A phenylalanine flanked by glycine and proline sits in a short loop between two helices of our target, an HPt domain-containing protein from Campylobacterota.

Target sequence: MKKIIRETEAIAYEHLKAFGFPEEQITPLVDRAKKDLQANLTKLEILLHEDTISIDEINNVLHALKGLLFNLGNHALAEKLNEIRSHLESDVALKEISQILFDET

Starting binder, a nanobody of 119 residues: QVQLQESGGGLVQAGGSLRLSCAASGSFTDDYLAGWYRQAPGKLRELVAAILAPEGPFYADSVKGRFTISRDNAKNTVYLQMNSLKAEDTAVYYCNAAGSDYDGSGAYWGQGTQVTVSS

Predicted structure:
Amino acid sequence: MKKIIRETEAIAYEHLKAFGFPEEQITPLVDRAKKDLQANLTKLEILLHEDTISIDEINNVLHALKGLLFNLGNHALAEKLNEIRSHLESDVALKEISQILFDET
Amino acid sequence: QVQLQESGGGLVQAGGSLRLSCAASGSFTDDYLAGWYRQAPGKLRELVAAILAPEGPFYADSVKGRFTISRDNAKNTVYLQMNSLKAEDTAVYYCNAAGSDYDGSGAYWGQGTQVTVSS
């Protein structure tokens, strides 16, 4: 399981509880959001390994990941993804994506 | 700084309807959590409706079937349609959104709009 998913899950329950969701609704929301996070990470991994890298498609997936992270309360990582989007055409940005999003430790 | 602008409150007879609007200055998108809260005098603020794409809306039991939350992303606006209003719905209504410079330490709140339901 990706570190980003594990860390976000650890935050999400209390974040949604603080937002005011009843406890019986939180677990289904977090479970669905974890699936959405994994689907977007898988799509990003495919895009990064294509013969021709599409910056526009990568940016769209990062936007989706940012939104999911904000909804689940991982604001620090969401802001970092938004910063990476500002210099996405650089080799540095692509390396940052791999370090942050695909770390499994 | 992002401002949230609630509107649409007012005085209405029991059984009537109102539609509340929450417009944001700045950008919040269909990916962001948004919700409507209410606070009656002497009571805690409670979440009455929330929208979380793609999961669909949440409603408190006290308003389920009577209130509908919706979003117009082109206008950066979240709505609360309130039907079959009751005296117990009397409160100041607030909106909140996760993408309005929210830093996780406290939600940014709109100024609220008063809803008063007379018998």
């Amino acid at each position: 399981m990706k570190k980003i998913i594990r860390e976000t899950e650890a935050i999400a329950y209390e974040h949604l509880k603080a937002f005011g969701f009843p406890e019986e609704q939180i677990t289904p929301l977090v479970d669905r959001a974890k699936k959405d996070l994994q689907a977007n990470l898988t799509k990003l991994e495919i895009l990064l390994h294509e013969d021709t890298i599409s910056i526009d498609e990568i940016n769209n997936v990062l936007h989706a990941l940012k939104g999911l992270l904000f909804n689940l309360g991982n604001h620090a990582l969401a802001e970092k993804l938004n910063e990476i989007r500002s210099h996405l055409e650089s080799d540095v940005a692509l390396k940052e994506i791999s370090q942050i999003l695909f770390d499994e430790t | 700084q992002v401002q949230l602008q609630e509107s649409g409150g007012g005085l209405v007879q029991a059984g009537g309807s109102l539609r509340l609007s929450c417009a944001a200055s700045g950008s919040f998108t269909d990916d962001y959590l948004a919700g409507w809260y209410r606070q009656a005098p002497g009571k805690l603020r409670e979440l009455v409706a929330a929208i979380l794409a793609p999961e669909g809306p949440f409603y408190a039991d006290s308003v389920k079937g009577r209130f509908t939350i919706s979003r117009d992303n082109a206008k950066n606006t979240v709505y609360l349609q309130m039907n079959s209003l009751k005296a117990e719905d009397t409160a100041v209504y607030y909106c909140n959104a996760a993408g309005s410079d929210y830093d996780g330490s406290g939600a940014y709140w709109g100024q609220g709009t008063q809803v008063t339901v007379s018998s």

All structures and binding effects here are predicted by computation, and none is measured in a laboratory. Residues are numbered sequentially along each chain, not by an antibody scheme. Every mutation is in the binder, and each variant is built on and compared with the best design so far, called the template. The first template has no reliably modelled position on the target.

Does Tyr32 to His, in CDR1, raise, lower or preserve binding? The tyrosine has no contacts that can be assigned yet.

Result: It preserves predicted binding. With the smaller, more polar ring, the nanobody still cannot be placed reliably, and the template keeps its tyrosine.

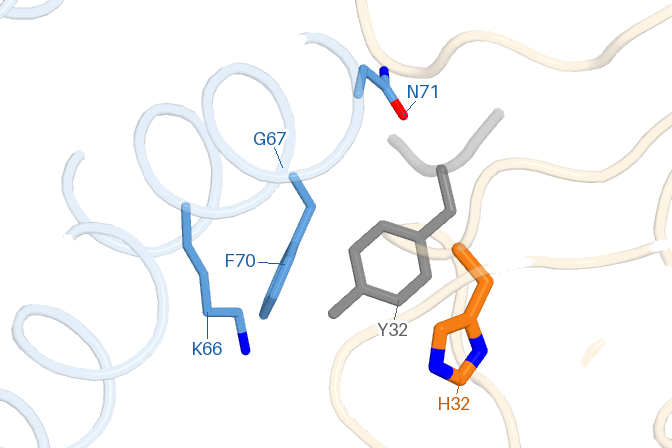
Tyr32 to His near target Lys66, Gly67, Phe70 and Asn71, with the old side chain gray, the new one orange and target residues blue. Here and below, any dashes link polar atoms that lie close in one sampled model; the discussion ignores those that don't recur across predictions.

Is the variant with Glu55 to Gly in CDR2 and Gly104 to Glu in CDR3 a stronger or weaker binder? Neither original residue has a known partner.

Result: Neither, as it is predicted to be about on par. Moving a negative charge from one loop to the other leaves the placement unresolved, and both mutations are dropped.

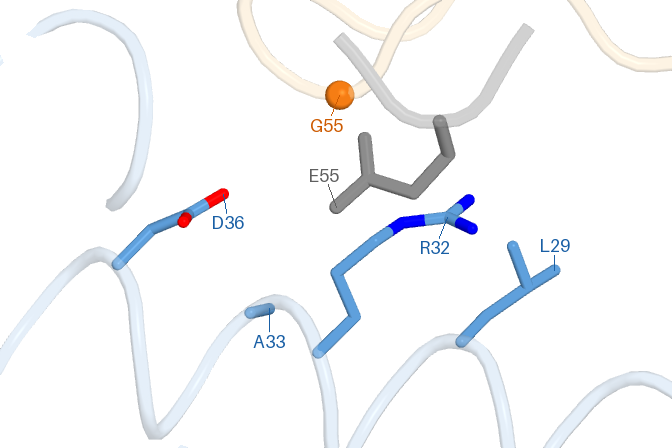
Glu55 to Gly, shown with target Leu29, Arg32, Ala33 and Asp36.

Do Gly56 to Tyr in CDR2 and Ser100 to Arg in CDR3 make a better binder? Both replace small residues whose contacts are unknown.

Result: Yes, a better one is predicted, and it becomes the template. The nanobody now takes a defined position. Tyr56 rests against target Leu29 and Arg32, while Arg100 forms a salt bridge with target Glu79 and a backbone hydrogen bond with target His75. Added packing and charge pairing could both help, and this variant cannot divide the credit.

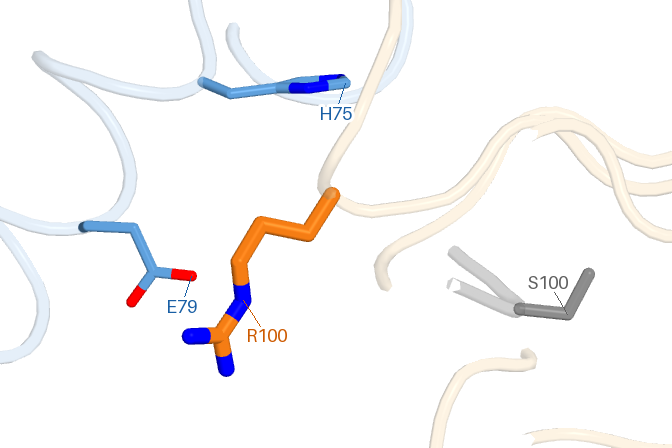
Ser100 to Arg beside target His75 and Glu79, with the two designs superimposed.

Gain, loss or no change from Arg100 to Tyr? This CDR3 arginine contacts target His75 and Glu79.

Result: A predicted loss, so arginine stays. The complex is no longer modelled with confidence. Tyrosine can form hydrogen bonds, but it has no positive charge to offer the target's glutamate, which is a likely cause.

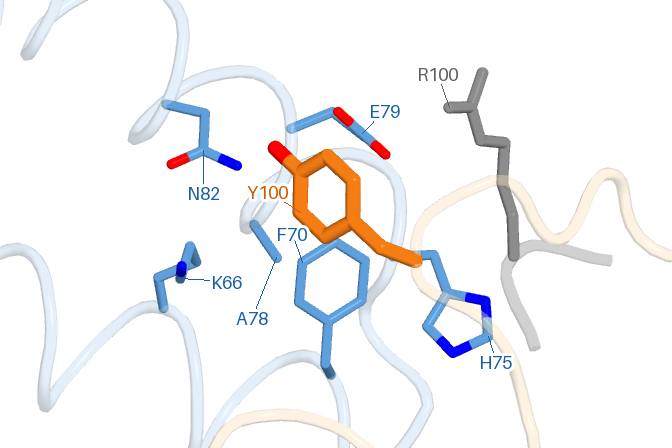
Arg100 to Tyr in an overlay with target Lys66, Phe70, His75, Ala78, Glu79 and Asn82.

What is the verdict on Arg100 to Leu, which gives the same partner of target His75 and Glu79 an aliphatic side chain?

Result: Unfavourable, with weaker binding expected, and the template stands. The placement again becomes uncertain. Since neither an aromatic nor an aliphatic residue substitutes, arginine's charge or long reach probably matters here.

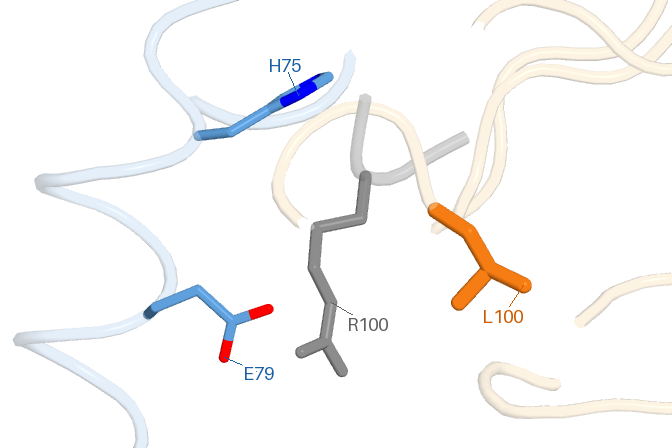
Arg100 to Leu in an overlay with target His75 and Glu79.

Does Tyr32 to Gln raise, lower or preserve binding? In the current template, this CDR1 tyrosine just grazes target Asn71.

Result: It lowers predicted binding and is not kept. The variant has no dependable position on the target, which the loss of so faint a contact hardly explains. A ring may help shape CDR1. That would fit the neutral histidine variant, although its template was already poorly placed.

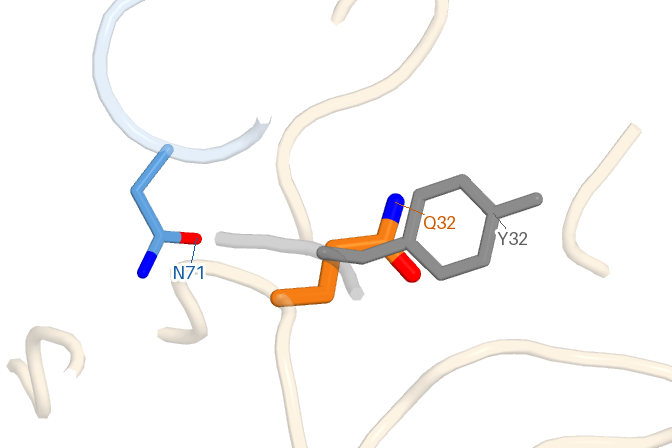
Tyr32 to Gln, shown with target Asn71.

Is the Phe58 to Trp variant stronger or weaker than the template? This CDR2 phenylalanine lies against Phe21 and Pro22 in the target's loop and Gln25 in the following helix.

Result: Stronger in the prediction, and it becomes the template. Trp58 keeps all three partners, reaches target Leu29 and forms a hydrogen bond to target Gln25. A larger ring bearing an NH donor seems to suit this hydrophobic patch with its polar edge. The gain comes even though binder Arg100 loses its backbone hydrogen bond with target His75.

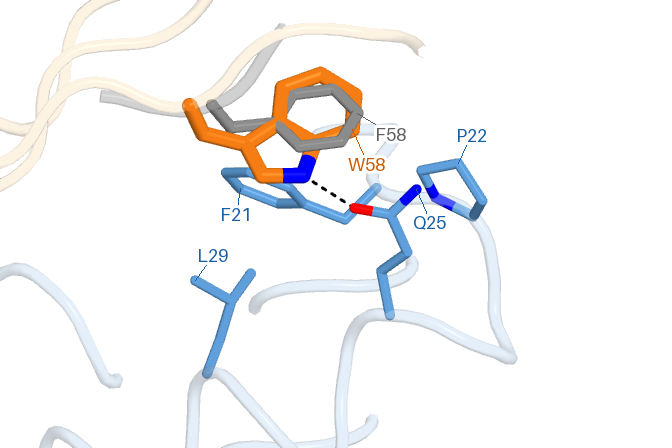
Phe58 to Trp, shown with target Phe21, Pro22, Gln25 and Leu29.

Is the version with Leu33 to Val in CDR1 and Leu52 to Ile in CDR2 a better binder? Leu33 sits against target Phe19 and Phe21, and Leu52 against target Asn71.

Result: No, it is predicted to be far poorer, and both leucines stay. Val33 still meets both rings and adds packing and a backbone hydrogen bond with target Asn71, while Ile52 shifts to target Phe21 and Leu29. Binder Asp30 gains a backbone hydrogen bond to target Asn71, binder Ala53 moves its packing from target Gly67 to Asn71, and binder Tyr56 switches its hydrogen bond from target Arg32 to Asp36.

These contacts do not explain so large a loss. Both new side chains branch next to the backbone and may strain the loops, but their effects cannot be separated.

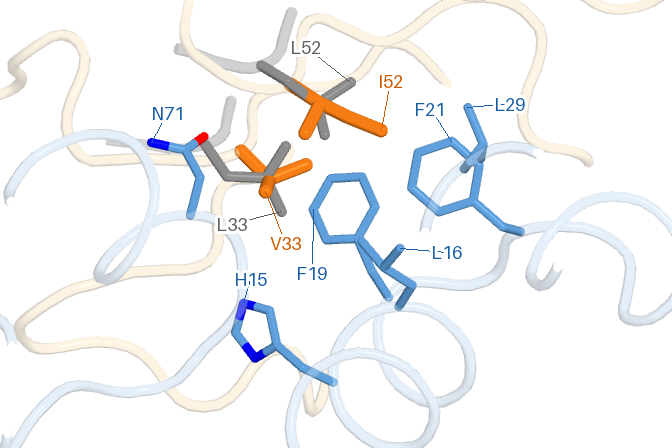
Leu33 to Val and Leu52 to Ile among target His15, Leu16, Phe19, Phe21, Leu29 and Asn71.

Gain, loss or no change from Leu33 to Ser with Ala50 to Phe? Leu33 touches target Phe19 and Phe21, and Ala50 in CDR2 also meets the latter ring.

Result: A large predicted loss, so neither is kept. Ser33 forms a hydrogen bond to target Asn71 but leaves both rings, which Phe50 now contacts. Binder Leu47 loses target Phe19, and binder Tyr56 loses its hydrogen bond to target Arg32. Serine may remove useful hydrophobic cover, the new ring may crowd the interface, or both.

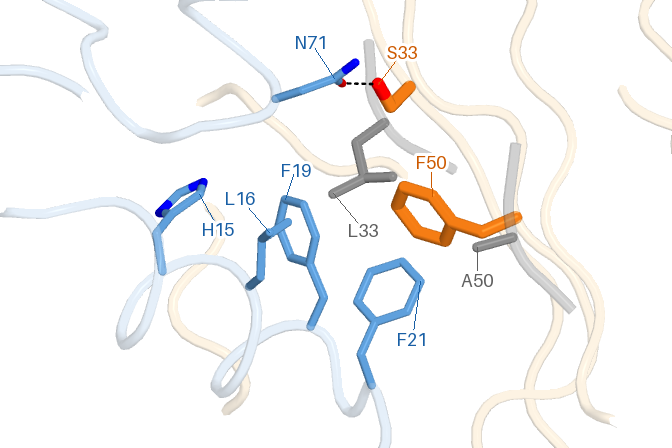
Leu33 to Ser and Ala50 to Phe among target His15, Leu16, Phe19, Phe21 and Asn71.

What is the verdict on Leu33 to Val with Ala53 to Gly? Leu33 covers target Phe19 and Phe21, while Ala53 in CDR2 rests on target Gly67 and makes a backbone hydrogen bond with target Asn71.

Result: Strongly unfavourable, with much weaker computed binding, and the template is unchanged. No reliable complex emerges. Valine shortens the reach toward the rings, and glycine removes a methyl group and may loosen CDR2. All three variants that replace Leu33 fare badly, which suggests it matters, but each carries a second mutation.

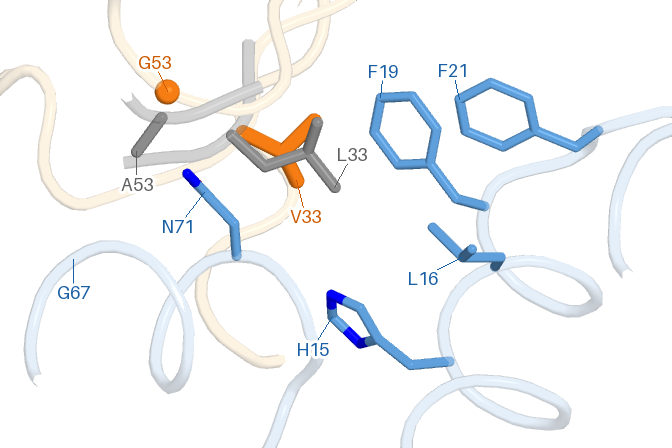
Leu33 to Val and Ala53 to Gly among target His15, Leu16, Phe19, Phe21, Gly67 and Asn71.

Does Leu52 to Phe raise, lower or preserve binding? The CDR2 leucine leans on target Asn71.

Result: It raises predicted binding, and this variant becomes the template. Phe52 retains that contact and extends to target Leu16, Phe21 and Leu29. Its broad, flat ring probably fills the space among these hydrophobic side chains better. Isoleucine, in the earlier double variant, reaches only part of this patch and gives up the asparagine.

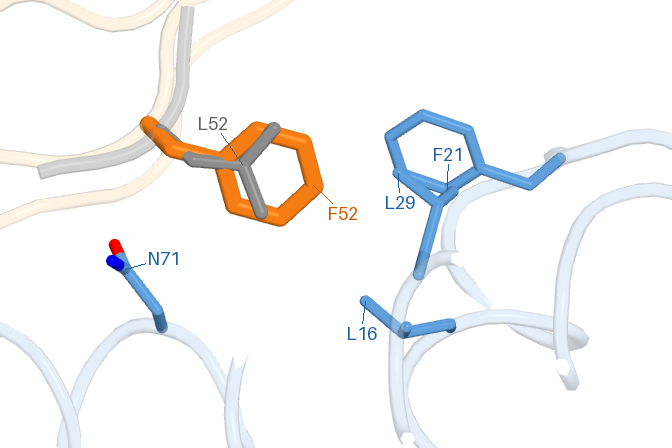
Leu52 to Phe, shown with target Leu16, Phe21, Leu29 and Asn71.

Is the Pro54 to Ser variant a stronger or weaker binder? This CDR2 proline makes no consistent contact with the target.

Result: Weaker, as modelled, so proline stays. Ser54 only brushes target Asn71, and binder Phe52 no longer reaches target Leu16. Proline restricts the backbone, so it may contribute by holding the nearby ring in position.

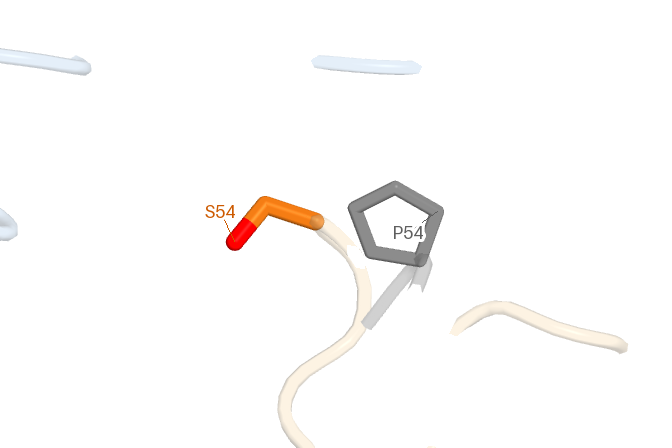
Pro54 to Ser, with no target residue near enough to draw.

Do Ser105 to Pro and Ala107 to Ser make a better binder? Neither CDR3 residue touches the target steadily.

Result: No, the two designs are predicted to be on par, and the template stays. Pro105 meets target Phe19, while Ser107 still has no lasting partner. The extra contact apparently adds little, or something else in the pair offsets it.

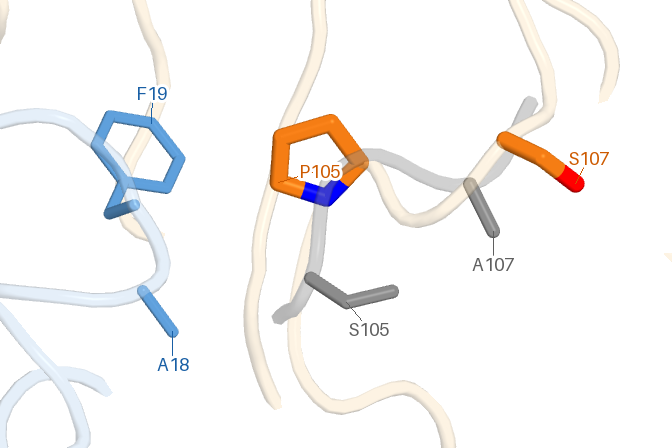
Ser105 to Pro and Ala107 to Ser in an overlay with target Ala18 and Phe19.

Gain, loss or no change from Gly35 to Trp? This glycine, at the end of CDR1, lightly touches target Phe19.

Result: A large loss in predicted binding, and glycine is retained. The nanobody can no longer be placed with confidence. The missing side chain of glycine probably leaves room for the target's ring, and tryptophan would occupy that space.

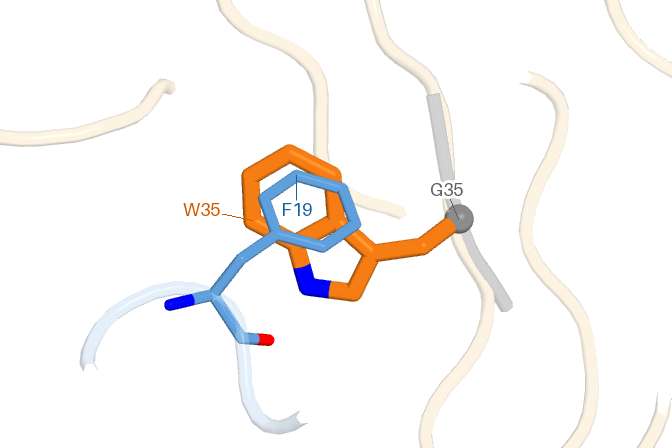
Gly35 to Trp in an overlay with target Phe19.

What is the verdict on Pro54 to Ser combined with Gly99 to Ala? The proline has no regular target partner, and Gly99 in CDR3 skims target His75.

Result: Unfavourable, with weaker binding predicted, so both are dropped. Neither new residue holds a target contact, and binder Phe52 again loses target Leu16. This resembles Pro54 to Ser alone, so that mutation may be enough to explain the loss.

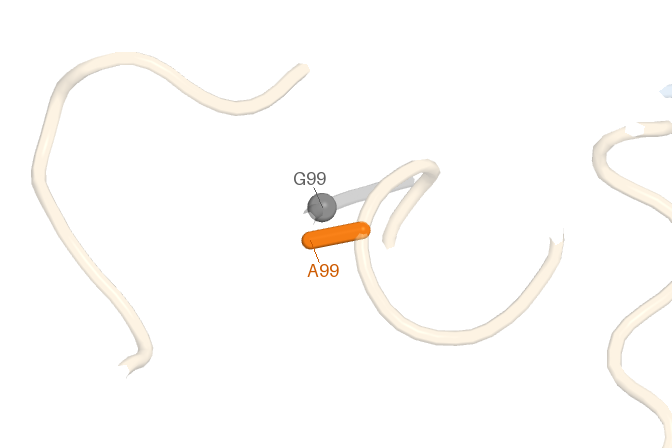
Gly99 to Ala, with no target residue close enough to show.

Does Gly104 to Ser raise, lower or preserve binding? This CDR3 glycine has no persistent target contact.

Result: It preserves predicted binding, and the template is kept. Serine finds no partner either, so a small polar side chain here probably makes little difference.

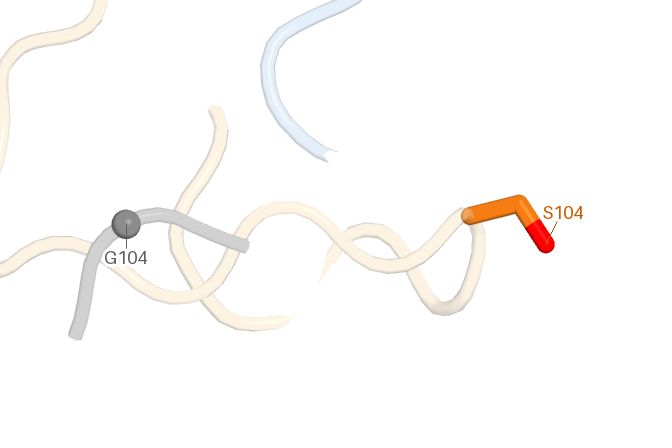
Gly104 to Ser with the two designs superimposed and no target residue within drawing range.

The best design overall carries Leu52 to Phe, Gly56 to Tyr, Phe58 to Trp and Ser100 to Arg. It is predicted to bind far better than the starting nanobody, and its interface is modelled with moderate confidence.

Final sequence: QVQLQESGGGLVQAGGSLRLSCAASGSFTDDYLAGWYRQAPGKLRELVAAIFAPEYPWYADSVKGRFTISRDNAKNTVYLQMNSLKAEDTAVYYCNAAGRDYDGSGAYWGQGTQVTVSS

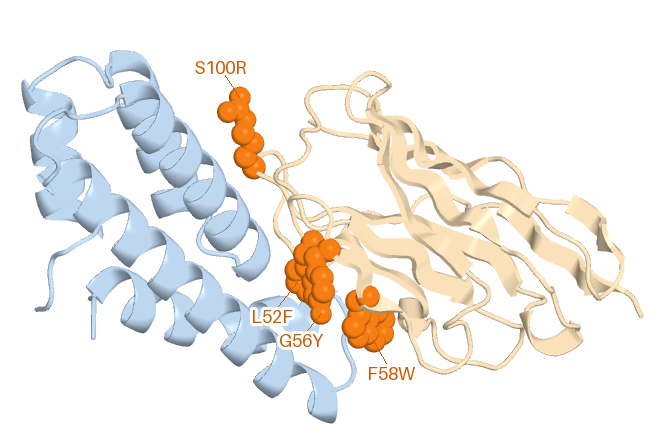
The whole final complex, with the target pale blue, the binder pale orange and the side chains that differ from the start as orange spheres.

The predictions favor a binder that surrounds target Phe19 and Phe21 with closely fitting, mostly hydrophobic residues. Binder Leu33, Ala50 and Ala98 supply these, together with framework Tyr37 and Leu47. Larger aromatic side chains are favored at two binder positions: Phe52 reaches target Leu16 and Leu29, and Trp58 covers the target's loop while hydrogen bonding to its Gln25.

On the other side of the site, binder Asp31 pairs its negative charge with target Lys66, binder Tyr32 lies on target Phe70, and the small binder Ala53 fits against target Gly67 and Asn71. Arginine is favored at binder position 100, although in the final model it packs against target Phe70 and Glu79 without the earlier salt bridge. Binder Tyr56 is never tested alone and is not among the final contacts, so its contribution is uncertain.

The predictions argue against tryptophan at binder position 35, tyrosine or leucine at 100, glutamine at 32 and serine in place of Pro54. They also suggest keeping binder Leu33, though that evidence comes only from paired mutations.